# Antibody Fv mutants against a putative snRNP Sm-like protein

The target is a putative snRNP Sm-like protein: MDQARPLDALNRGRDKRVIIDLKNSKQFIGTLKAFDIHINTVLEDAEERVDGEAKRKLGTVFIRGDTIVSISLEK

The starting Fv, numbered sequentially along each chain, is: VH: QITLKESGPTLVKPTQTLTLTCTFSGFSLENELVAFSWIRQPPGKALEWLALIWGEFGSDNNPSLKSRLTVTKDTSKNQVVLTMTNMDPVDTATYYCARFHIGLGFDYWGQGTLVTVSS VL: DIQMTQSPSSLSTSVGDRVTITCRASQGISSYLAWYQQKPGKAPKLLIYEASTLQSGVASRFSGSGSGTDFTFTISSLQPEDVATYFCQQHDEYPLTFGQGTKLEIK

Co-folded model of the target and the binder:
């Protein structure tokens, strides 16, 4: 592995569809476009889900890192 | 409840290969914010990081030990395996498995297992 | 490799005293620093992450501060159960590295 920093692992997910689970049990599904050192995250073409059901479609969403429980690749 | 537990031999002879298994529960390797890690602590000395293994992103190994270390995972068994070749008495340490969170550090640890390398 | 240097290496003080431990990184690590407590015969326990954020379930008498290269860990009022060795650890770059530890004892 030639990556210098553990944070660089998230770069391997950039431009992929991800599922982000939040502390309040909401989910966002979207294309991972950007993140920072606090895991603040920008998704494009995002969809909000509550209790597994789609609630609304969003364009670009900014998600505070301190609200994020998990980031997973969409299968 | 997140748990990790190391298992494997406690006594290894010099030049032998050590194989340690960590069995985990309560979290998913699908979460790319976390990785599984091996860390060791020689008696009375500082902790030394050995390796990380991610869900989909492969492994990252300590360069000083890279030629001796292999870390693999078996998600169907919730296990991660450390293999370390050509053991030497200086490798005597307590070996821990731990969860690494990219934003926090090592937030959950196994109890550790002491591995003694001696003839 | 980033070397983490703690001071002091050991400390003996009284219940109720303020304890201060410092950690210096050999290069800037931003706030990618965690503090751990390790009791004899036990695994380390994460106390503080991101230099100053208290981990869930950790007593409020523990705190941390600093960024860049100089970091401080504080116990505001030492309790008997705080007898342990304390480590800093950086995760800014590989290899991940730990301080040598500070052994804390009660007089």
């Amino acid at each position: 592995m030639d990556q210098a920093r553990p944070l660089d692992a998230l770069n391997r997910g950039r431009d992929k569809r991800v599922i982000i689970d939040l502390k309040n049990s909401k989910q966002f599904i979207g294309t991972l476009k950007a993140f920072d050192i606090h895991i603040n995250t920008v998704l494009e073409d995002a969809e909000e889900r509550v209790d597994g059901e789609a609630k609304r479609k969003l364009g670009t969403v900014f998600i505070r890192g301190d609200t994020i429980v998990s980031i997973s690749l969409e299968k | 409840q997140i748990t990790l537990k190391e298992s494997g031999p406690t006594l290894v002879k010099p030049t032998q290969t050590l194989t340690l298994t960590c069995t985990f529960s309560g979290f998913s390797l699908e979460n790319e914010l976390v990785a599984f890690s091996w860390i060791r602590q020689p008696p009375g000395k500082a902790l030394e990081w050995l390796a990380l293994i991610w869900g989909e992103f492969g492994s990252d190994n300590n360069p000083s030990l890279k030629s001796r270390l292999t870390v693999t995972k078996d998600t169907s068994k919730n296990q991660v395996v450390l293999t370390m070749t050509n053991m030497d008495p200086v490798d005597t340490a307590t070996y821990y498995c731990a969860r690494f969170h990219i934003g926090l550090g090592f937030d959950y640890w196994g109890q550790g297992t002491l591995v003694t390398v001696s003839s | 490799d980033i070397q983490m240097t703690q001071s002091p290496s050991s400390l003996s003080t009284s219940v109720g005293d303020r304890v201060t431990i410092t950690c210096r990184a050999s290069q800037g690590i931003s706030s990618y620093l965690a503090w751990y407590q390790q009791k004899p015969g036990k695994a380390p326990k994460l106390l503080i992450y991101e230099a100053s954020t208290l981990q869930s379930g950790v007593a409020s008498r523990f705190s941390g501060s600093g960024s860049g290269t100089d970091f401080t860990f504080t116990i505001s009022s030492l309790q008997p159960e705080d007898v342990a060795t304390y480590f800093c650890q950086q995760h800014d770059e590989y290899p991940l590295t730990f301080g040598q530890g500070t052994k804390l004892e009660i007089k």

All structures are predicted, and every statement on binding rests on computed scoring of their interfaces rather than on measurement.

(1) VH I102W scores below the starting design, which serves as the first reference. The isoleucine, in CDR-H3, lies against a hydrophobic patch formed by target P6, L7, L10 and I39. With tryptophan there, the model cannot place the Fv reliably, so the new contacts are unknown. A rigid indole may fit this patch less well than a compact, branched side chain.

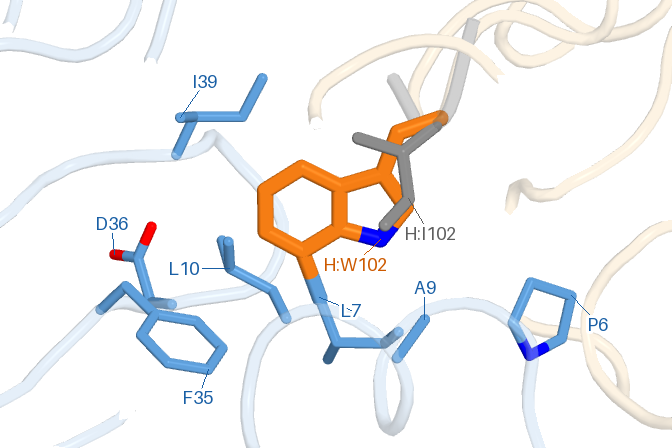
VH I102W beside target P6, L7, L10 and I39, with the old side chain in gray, the new one in orange and target residues in blue. Here and below, any dashes link polar atoms that lie close in one sampled model; the text follows the consensus of the predictions, so the two can differ.

(2) With VH I102F and VL S30Y together, predicted affinity falls sharply. One aromatic ring replaces the isoleucine on the hydrophobic patch, and another replaces a CDR-L1 serine that only grazes target I37. No dependable complex emerges, and this mutant alone cannot show which mutation is responsible.

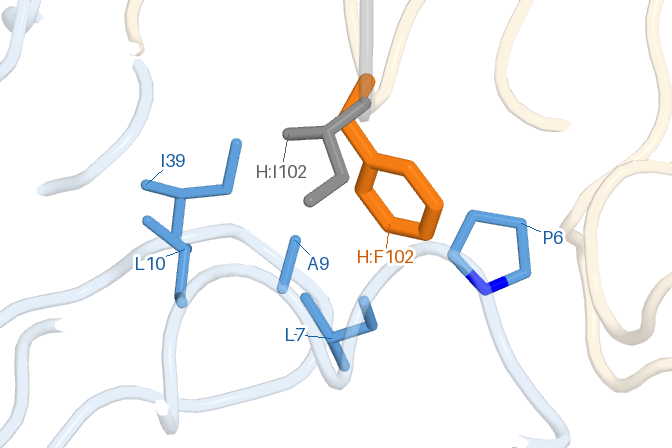
VH I102F, overlaid on the reference pose, with target P6, L7, L10 and I39.

(3) The mutant carrying VH F57R and VL Y32H is much less likely to bind, by the model. In the reference, VH F57 of CDR-H2 covers target A9, R12 and G13 and makes a backbone hydrogen bond to that arginine, while VL Y32 of CDR-L1 rests on target I37. The mutant's placement is uncertain. Charge repulsion near target R12 and poorer cover of target I37 are both plausible causes.

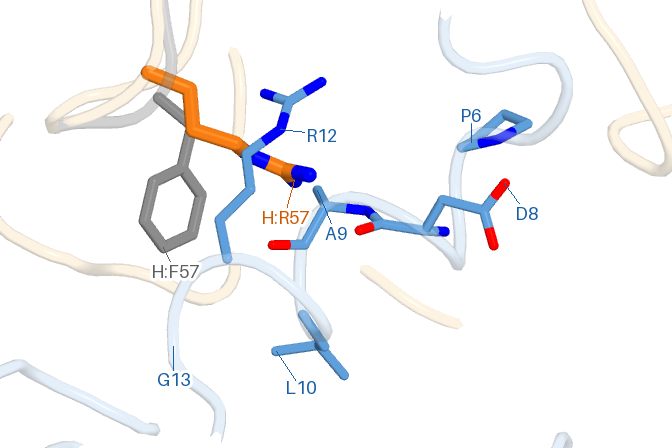
VH F57R, overlaid on the reference pose, with target A9, R12 and G13.

(4) Combining VH W54L with VH E56F is predicted to be very harmful. These CDR-H2 residues originally contact target A9 and L73, respectively, and the model finds no convincing arrangement once both are replaced. Leucine offers the target helix less surface than tryptophan, and phenylalanine exchanges a charge for bulk, but the effects cannot be separated here.

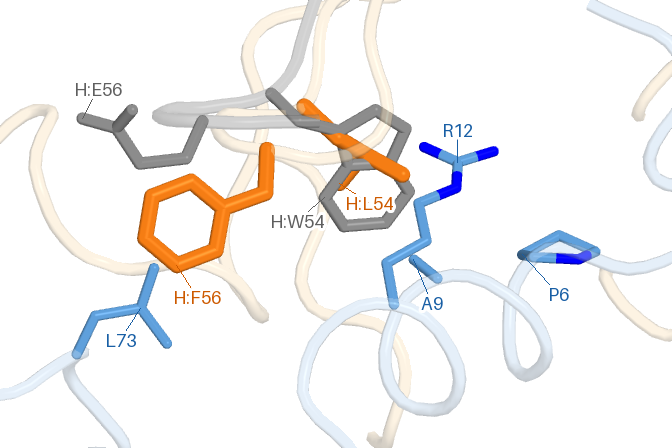
VH W54L and VH E56F, overlaid on the reference pose, with target P6, A9, R12 and L73.

(5) Predicted affinity falls with VH N31S. The CDR-H1 asparagine sits against target S70 and hydrogen-bonds to the backbone of target I71, both in a β-strand. Serine is also polar but may be too short to make that bond, although the mutant complex is too uncertain to confirm this.

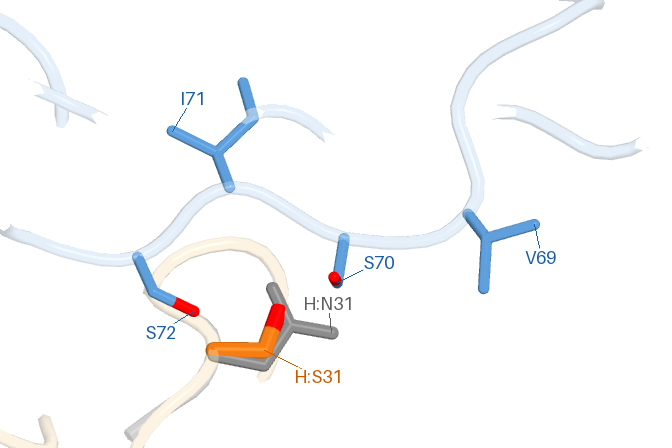
VH N31S beside target V69, S70, I71 and S72.

(6) VH D60W with VH I102Y scores far below the reference. The first mutation removes the CDR-H2 carboxylate that forms a salt bridge with target R12. The second brings a ring and a polar hydroxyl to the position facing the hydrophobic patch. Either could be costly, and there is no trustworthy structure to distinguish them.

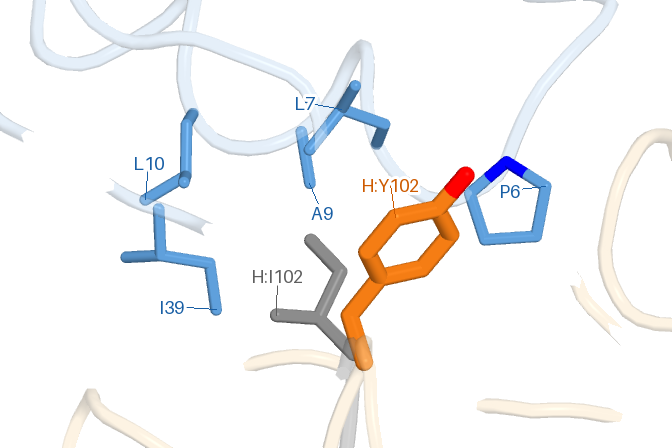
VH I102Y, overlaid on the reference pose, with target P6, L7, L10 and I39.

(7) When VH L33T is paired with VL Y94I, the Fv is far less likely to bind, by the model, and has no well-defined position on the target. VH L33 of CDR-H1 ordinarily nestles among target L10, I39, S70 and I71. VL Y94 of CDR-L3 lies over target R5 and P6 and shares a main-chain hydrogen bond with target A4. Both replacements are smaller, so lost packing at either site could contribute.

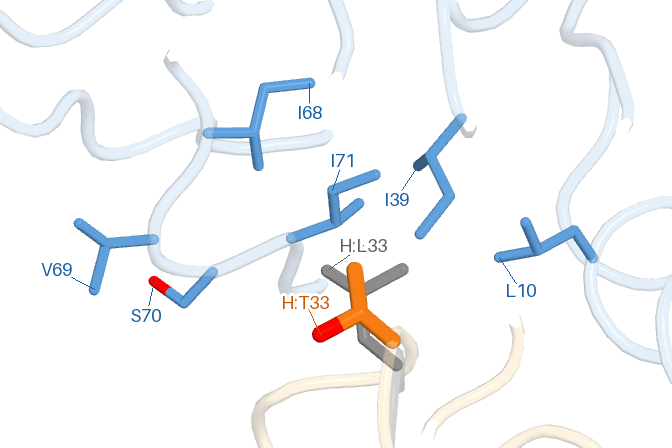
VH L33T among target L10, I39, S70 and I71.

(8) On its own, VH I102F is predicted to be strongly harmful. The isoleucine's contacts with target P6, L7, L10 and I39 again give way to an unreliable complex, so a large loss like that of mutant 2 does not require VL S30Y. Every mutant with an aromatic residue here fares poorly. Because the larger tryptophan costs less than phenylalanine, shape may matter more than volume alone.

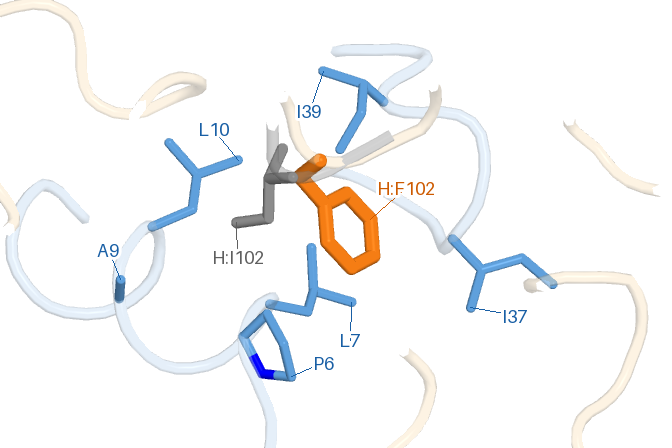
VH I102F beside target P6, L7, L10 and I39.

(9) VH F57W is predicted to be harmless, scoring about level with the reference. Tryptophan covers target A9, R12 and G13 just as phenylalanine does, and the backbone hydrogen bond to target R12 persists. This face of the helix appears to accept a larger ring without benefiting from it. The starting design remains the reference.

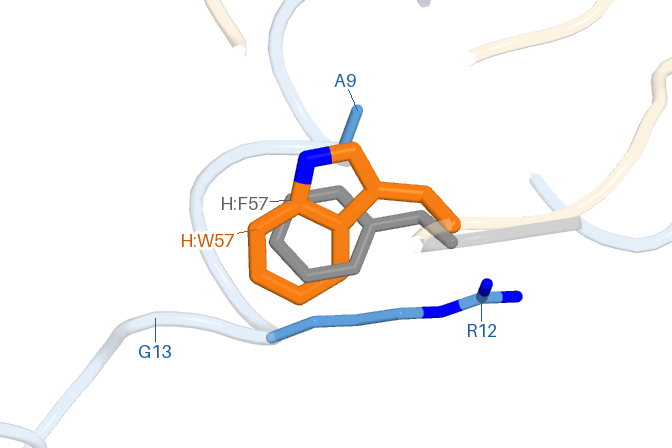
VH F57W beside target A9, R12 and G13.

(10) With VH G103R, predicted affinity rises steeply. The CDR-H3 glycine scarcely reaches target I39, whereas arginine lies against it and hydrogen-bonds to the backbone of target H38 and G65. Its long aliphatic stem and guanidinium tip probably suit a site where backbone carbonyls lie beyond a nonpolar surface. Elsewhere, VH W54 gains contact with target P6 as VH I102 loses it, and VL Y32 gains a hydrogen bond to the backbone of target I37. The hydrogen bond from VL E50 to target H38 and the salt bridge from VL D92 to target R5 are lost. This mutant becomes the reference.

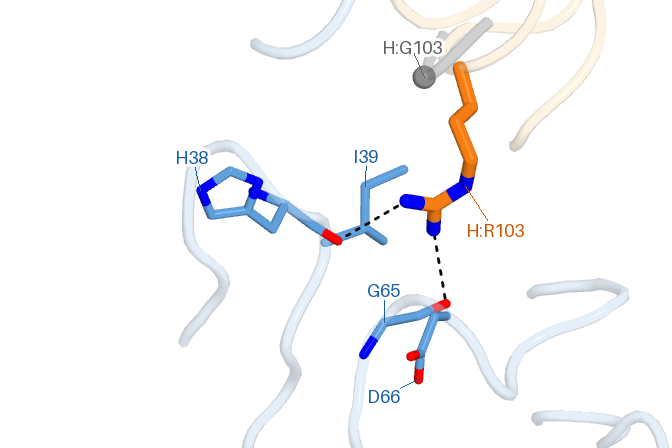
VH G103R with target H38, I39, G65 and D66.

(11) VH L33V scores far below the new reference. Valine keeps contact with target I39 and I71 but gives up target L10 and S70. Although a few contacts form elsewhere, VH D60 loses its salt bridge with target R12, VH F57 leaves target G13, and VL L96 leaves target P6. Leucine's reach seems to matter in addition to its hydrophobicity, which is also consistent with the short threonine in mutant 7.

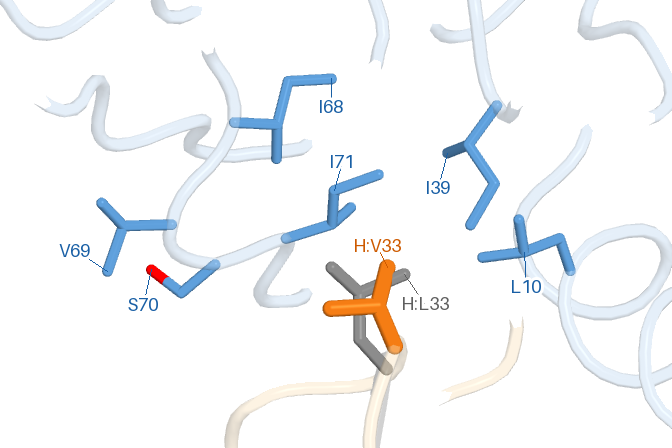
VH L33V among target L10, I39, S70 and I71.

(12) VH F100S makes binding much less likely, by the model. The CDR-H3 phenylalanine rests on target P6, and aromatic rings generally pair well with proline. A small polar serine probably leaves that surface uncovered, though the mutant yields no reliable structure to inspect.

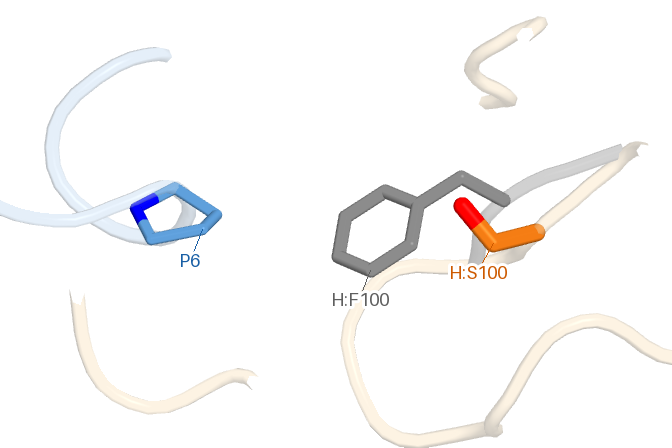
VH F100S, overlaid on the reference pose, with target P6.

(13) For VH E30L, predicted affinity falls. In the starting design this CDR-H1 glutamate forms a salt bridge with target K75, but in the current reference it only skims target I71, S72 and L73. Leucine is similarly peripheral, brushing target I71 and S72. The contacts do not explain the decline, although losing a negative charge near the lysine may play a part.

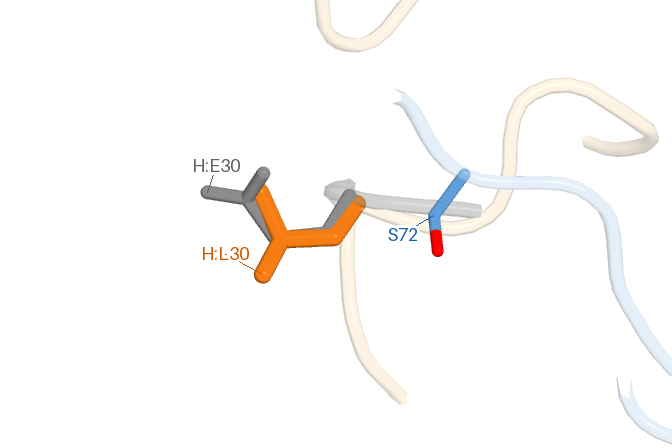
VH E30L beside target S72.

(14) VH E56F, now without VH W54L, is predicted to be very harmful. Glutamate lies against target L73, while phenylalanine hardly meets it despite being more hydrophobic. VH W54 also loses contact with target P6, and VH E30 regains a backbone hydrogen bond to target S72. The rigid ring may be unable to settle where the flexible glutamate does, which could also contribute in mutant 4.

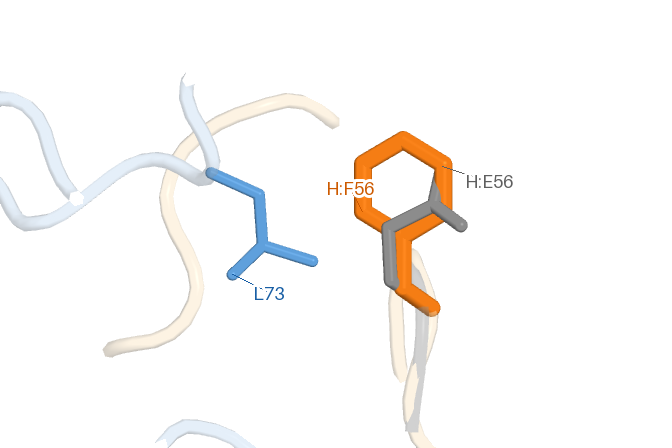
VH E56F beside target L73.

(15) VH R103P scores far below the reference, and the model no longer settles on a binding mode. Proline cannot supply the arginine's hydrogen bonds to the backbone of target H38 and G65, and it has little reach toward target I39. It may also distort CDR-H3 by restricting the main chain.

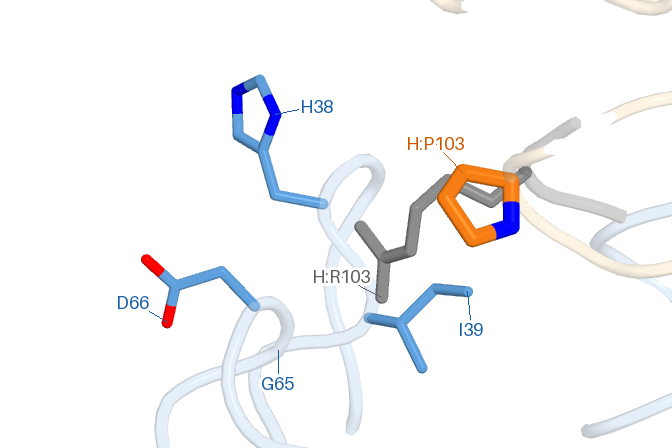
VH R103P, overlaid on the reference pose, with target H38, I39, G65 and D66.

(16) With VL D92Q, predicted affinity falls substantially. The CDR-L3 aspartate makes only glancing contact with target R5 and P6 in the reference, and glutamine does much the same while also grazing target A4. These contacts do not account for so large a change. Longer-range attraction between the aspartate and target R5 is one possible factor.

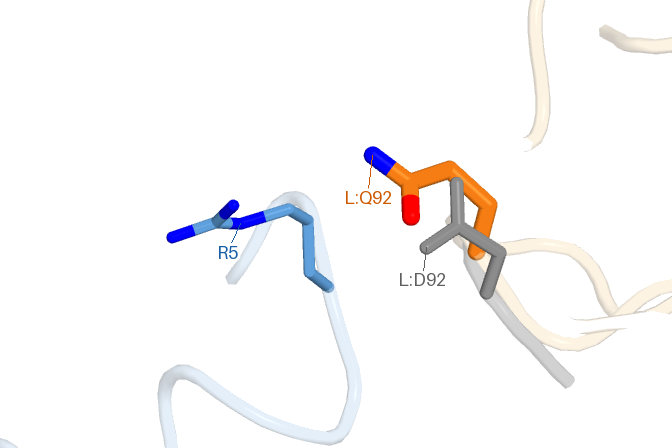
VL D92Q beside target R5.

(17) VH E32Y and VL E93Q are jointly predicted to be helpful. The CDR-H1 glutamate contributes only a main-chain hydrogen bond with target I71. Tyrosine keeps that bond and adds packing against target L10, R12, G13 and I71. In CDR-L3, VL residue 93 stays at the fringe of target A4, R5 and P6. Nearby, VH W54 gains target R12, VH R103 gains target H38 packing and VL Y94 gains target Q3, while VH L33, E56 and F57 lose target S70, L73 and A9, respectively. The tyrosine's packing is a plausible explanation, but neither mutation is tested alone. Both carry forward into the reference.

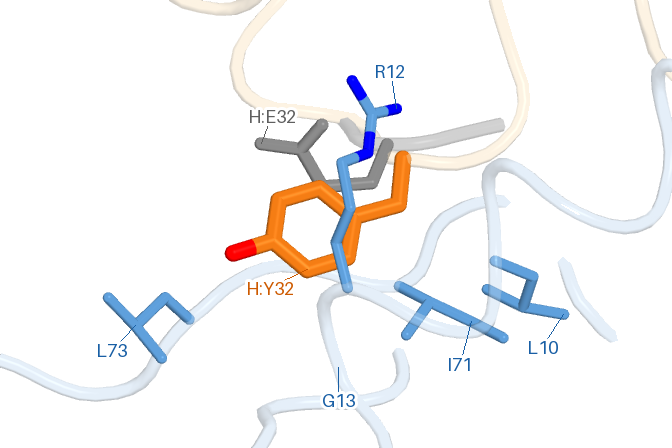
VH E32Y with target L10, R12, G13, I71 and L73.

(18) VH Y32L scores above that reference and replaces it. Leucine retains the main-chain bond with target I71 and the packing on target L10 and I71, while exchanging target R12 and G13 for target L73. Its partners are now all aliphatic, which suggests that a branched nonpolar side chain matches this surface between helix and strand better than a phenol ring.

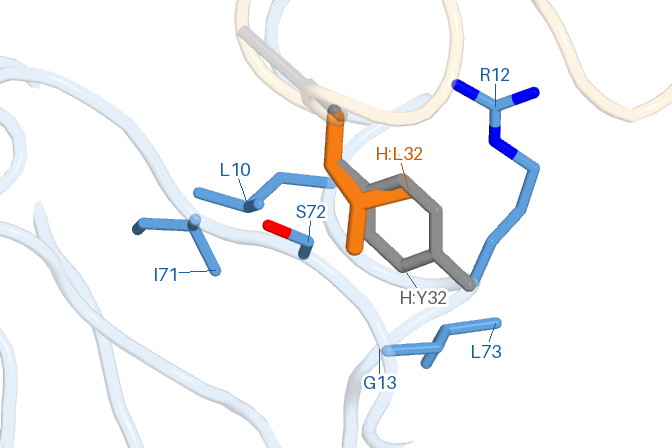
VH Y32L with target L10, R12, G13, I71 and L73.

The best design overall carries VH E32L, VH G103R and VL E93Q, and scores far above the starting design with a confidently predicted interface. Its sequence is: VH: QITLKESGPTLVKPTQTLTLTCTFSGFSLENLLVAFSWIRQPPGKALEWLALIWGEFGSDNNPSLKSRLTVTKDTSKNQVVLTMTNMDPVDTATYYCARFHIRLGFDYWGQGTLVTVSS VL: DIQMTQSPSSLSTSVGDRVTITCRASQGISSYLAWYQQKPGKAPKLLIYEASTLQSGVASRFSGSGSGTDFTFTISSLQPEDVATYFCQQHDQYPLTFGQGTKLEIK

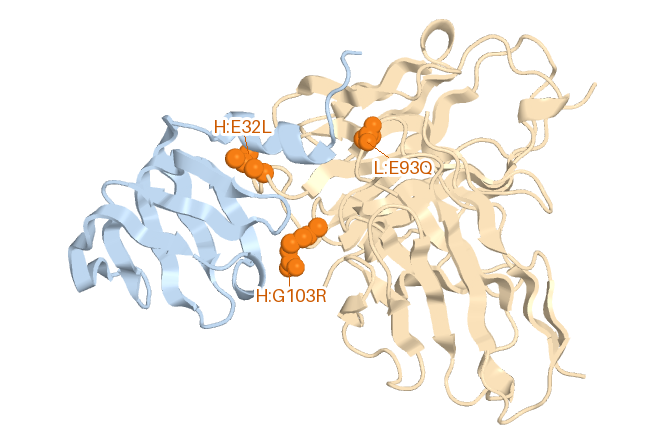
The whole final complex, with the target in pale blue, the Fv in pale orange and the side chains that differ from the start as orange spheres.

Against this target, the predictions favor aliphatic side chains of suitable length on the hydrophobic surface formed by target L7, L10, I39, I71 and L73. Among the residues tried, these are leucine at VH 32 and 33 and isoleucine at VH 102. Beside them, VH N31 and the main chain of VH 32 hydrogen-bond to the target strand at I71. Arginine is favored at VH 103, where it packs against target H38 and I39, although its earlier hydrogen bonds are not evident in the final model. A largely aromatic group of VH W54, VH F100, VL Y94 and VL L96 surrounds target P6, and VL Y32 engages target I37.

The predictions disfavor aromatic rings at VH 102, phenylalanine at VH 56, proline at VH 103 and shorter side chains at VH 31, 33 and 100. They accept either phenylalanine or tryptophan at VH 57, and they favor keeping the acidic VH E30 and VL D92, even where these make little direct contact with the target.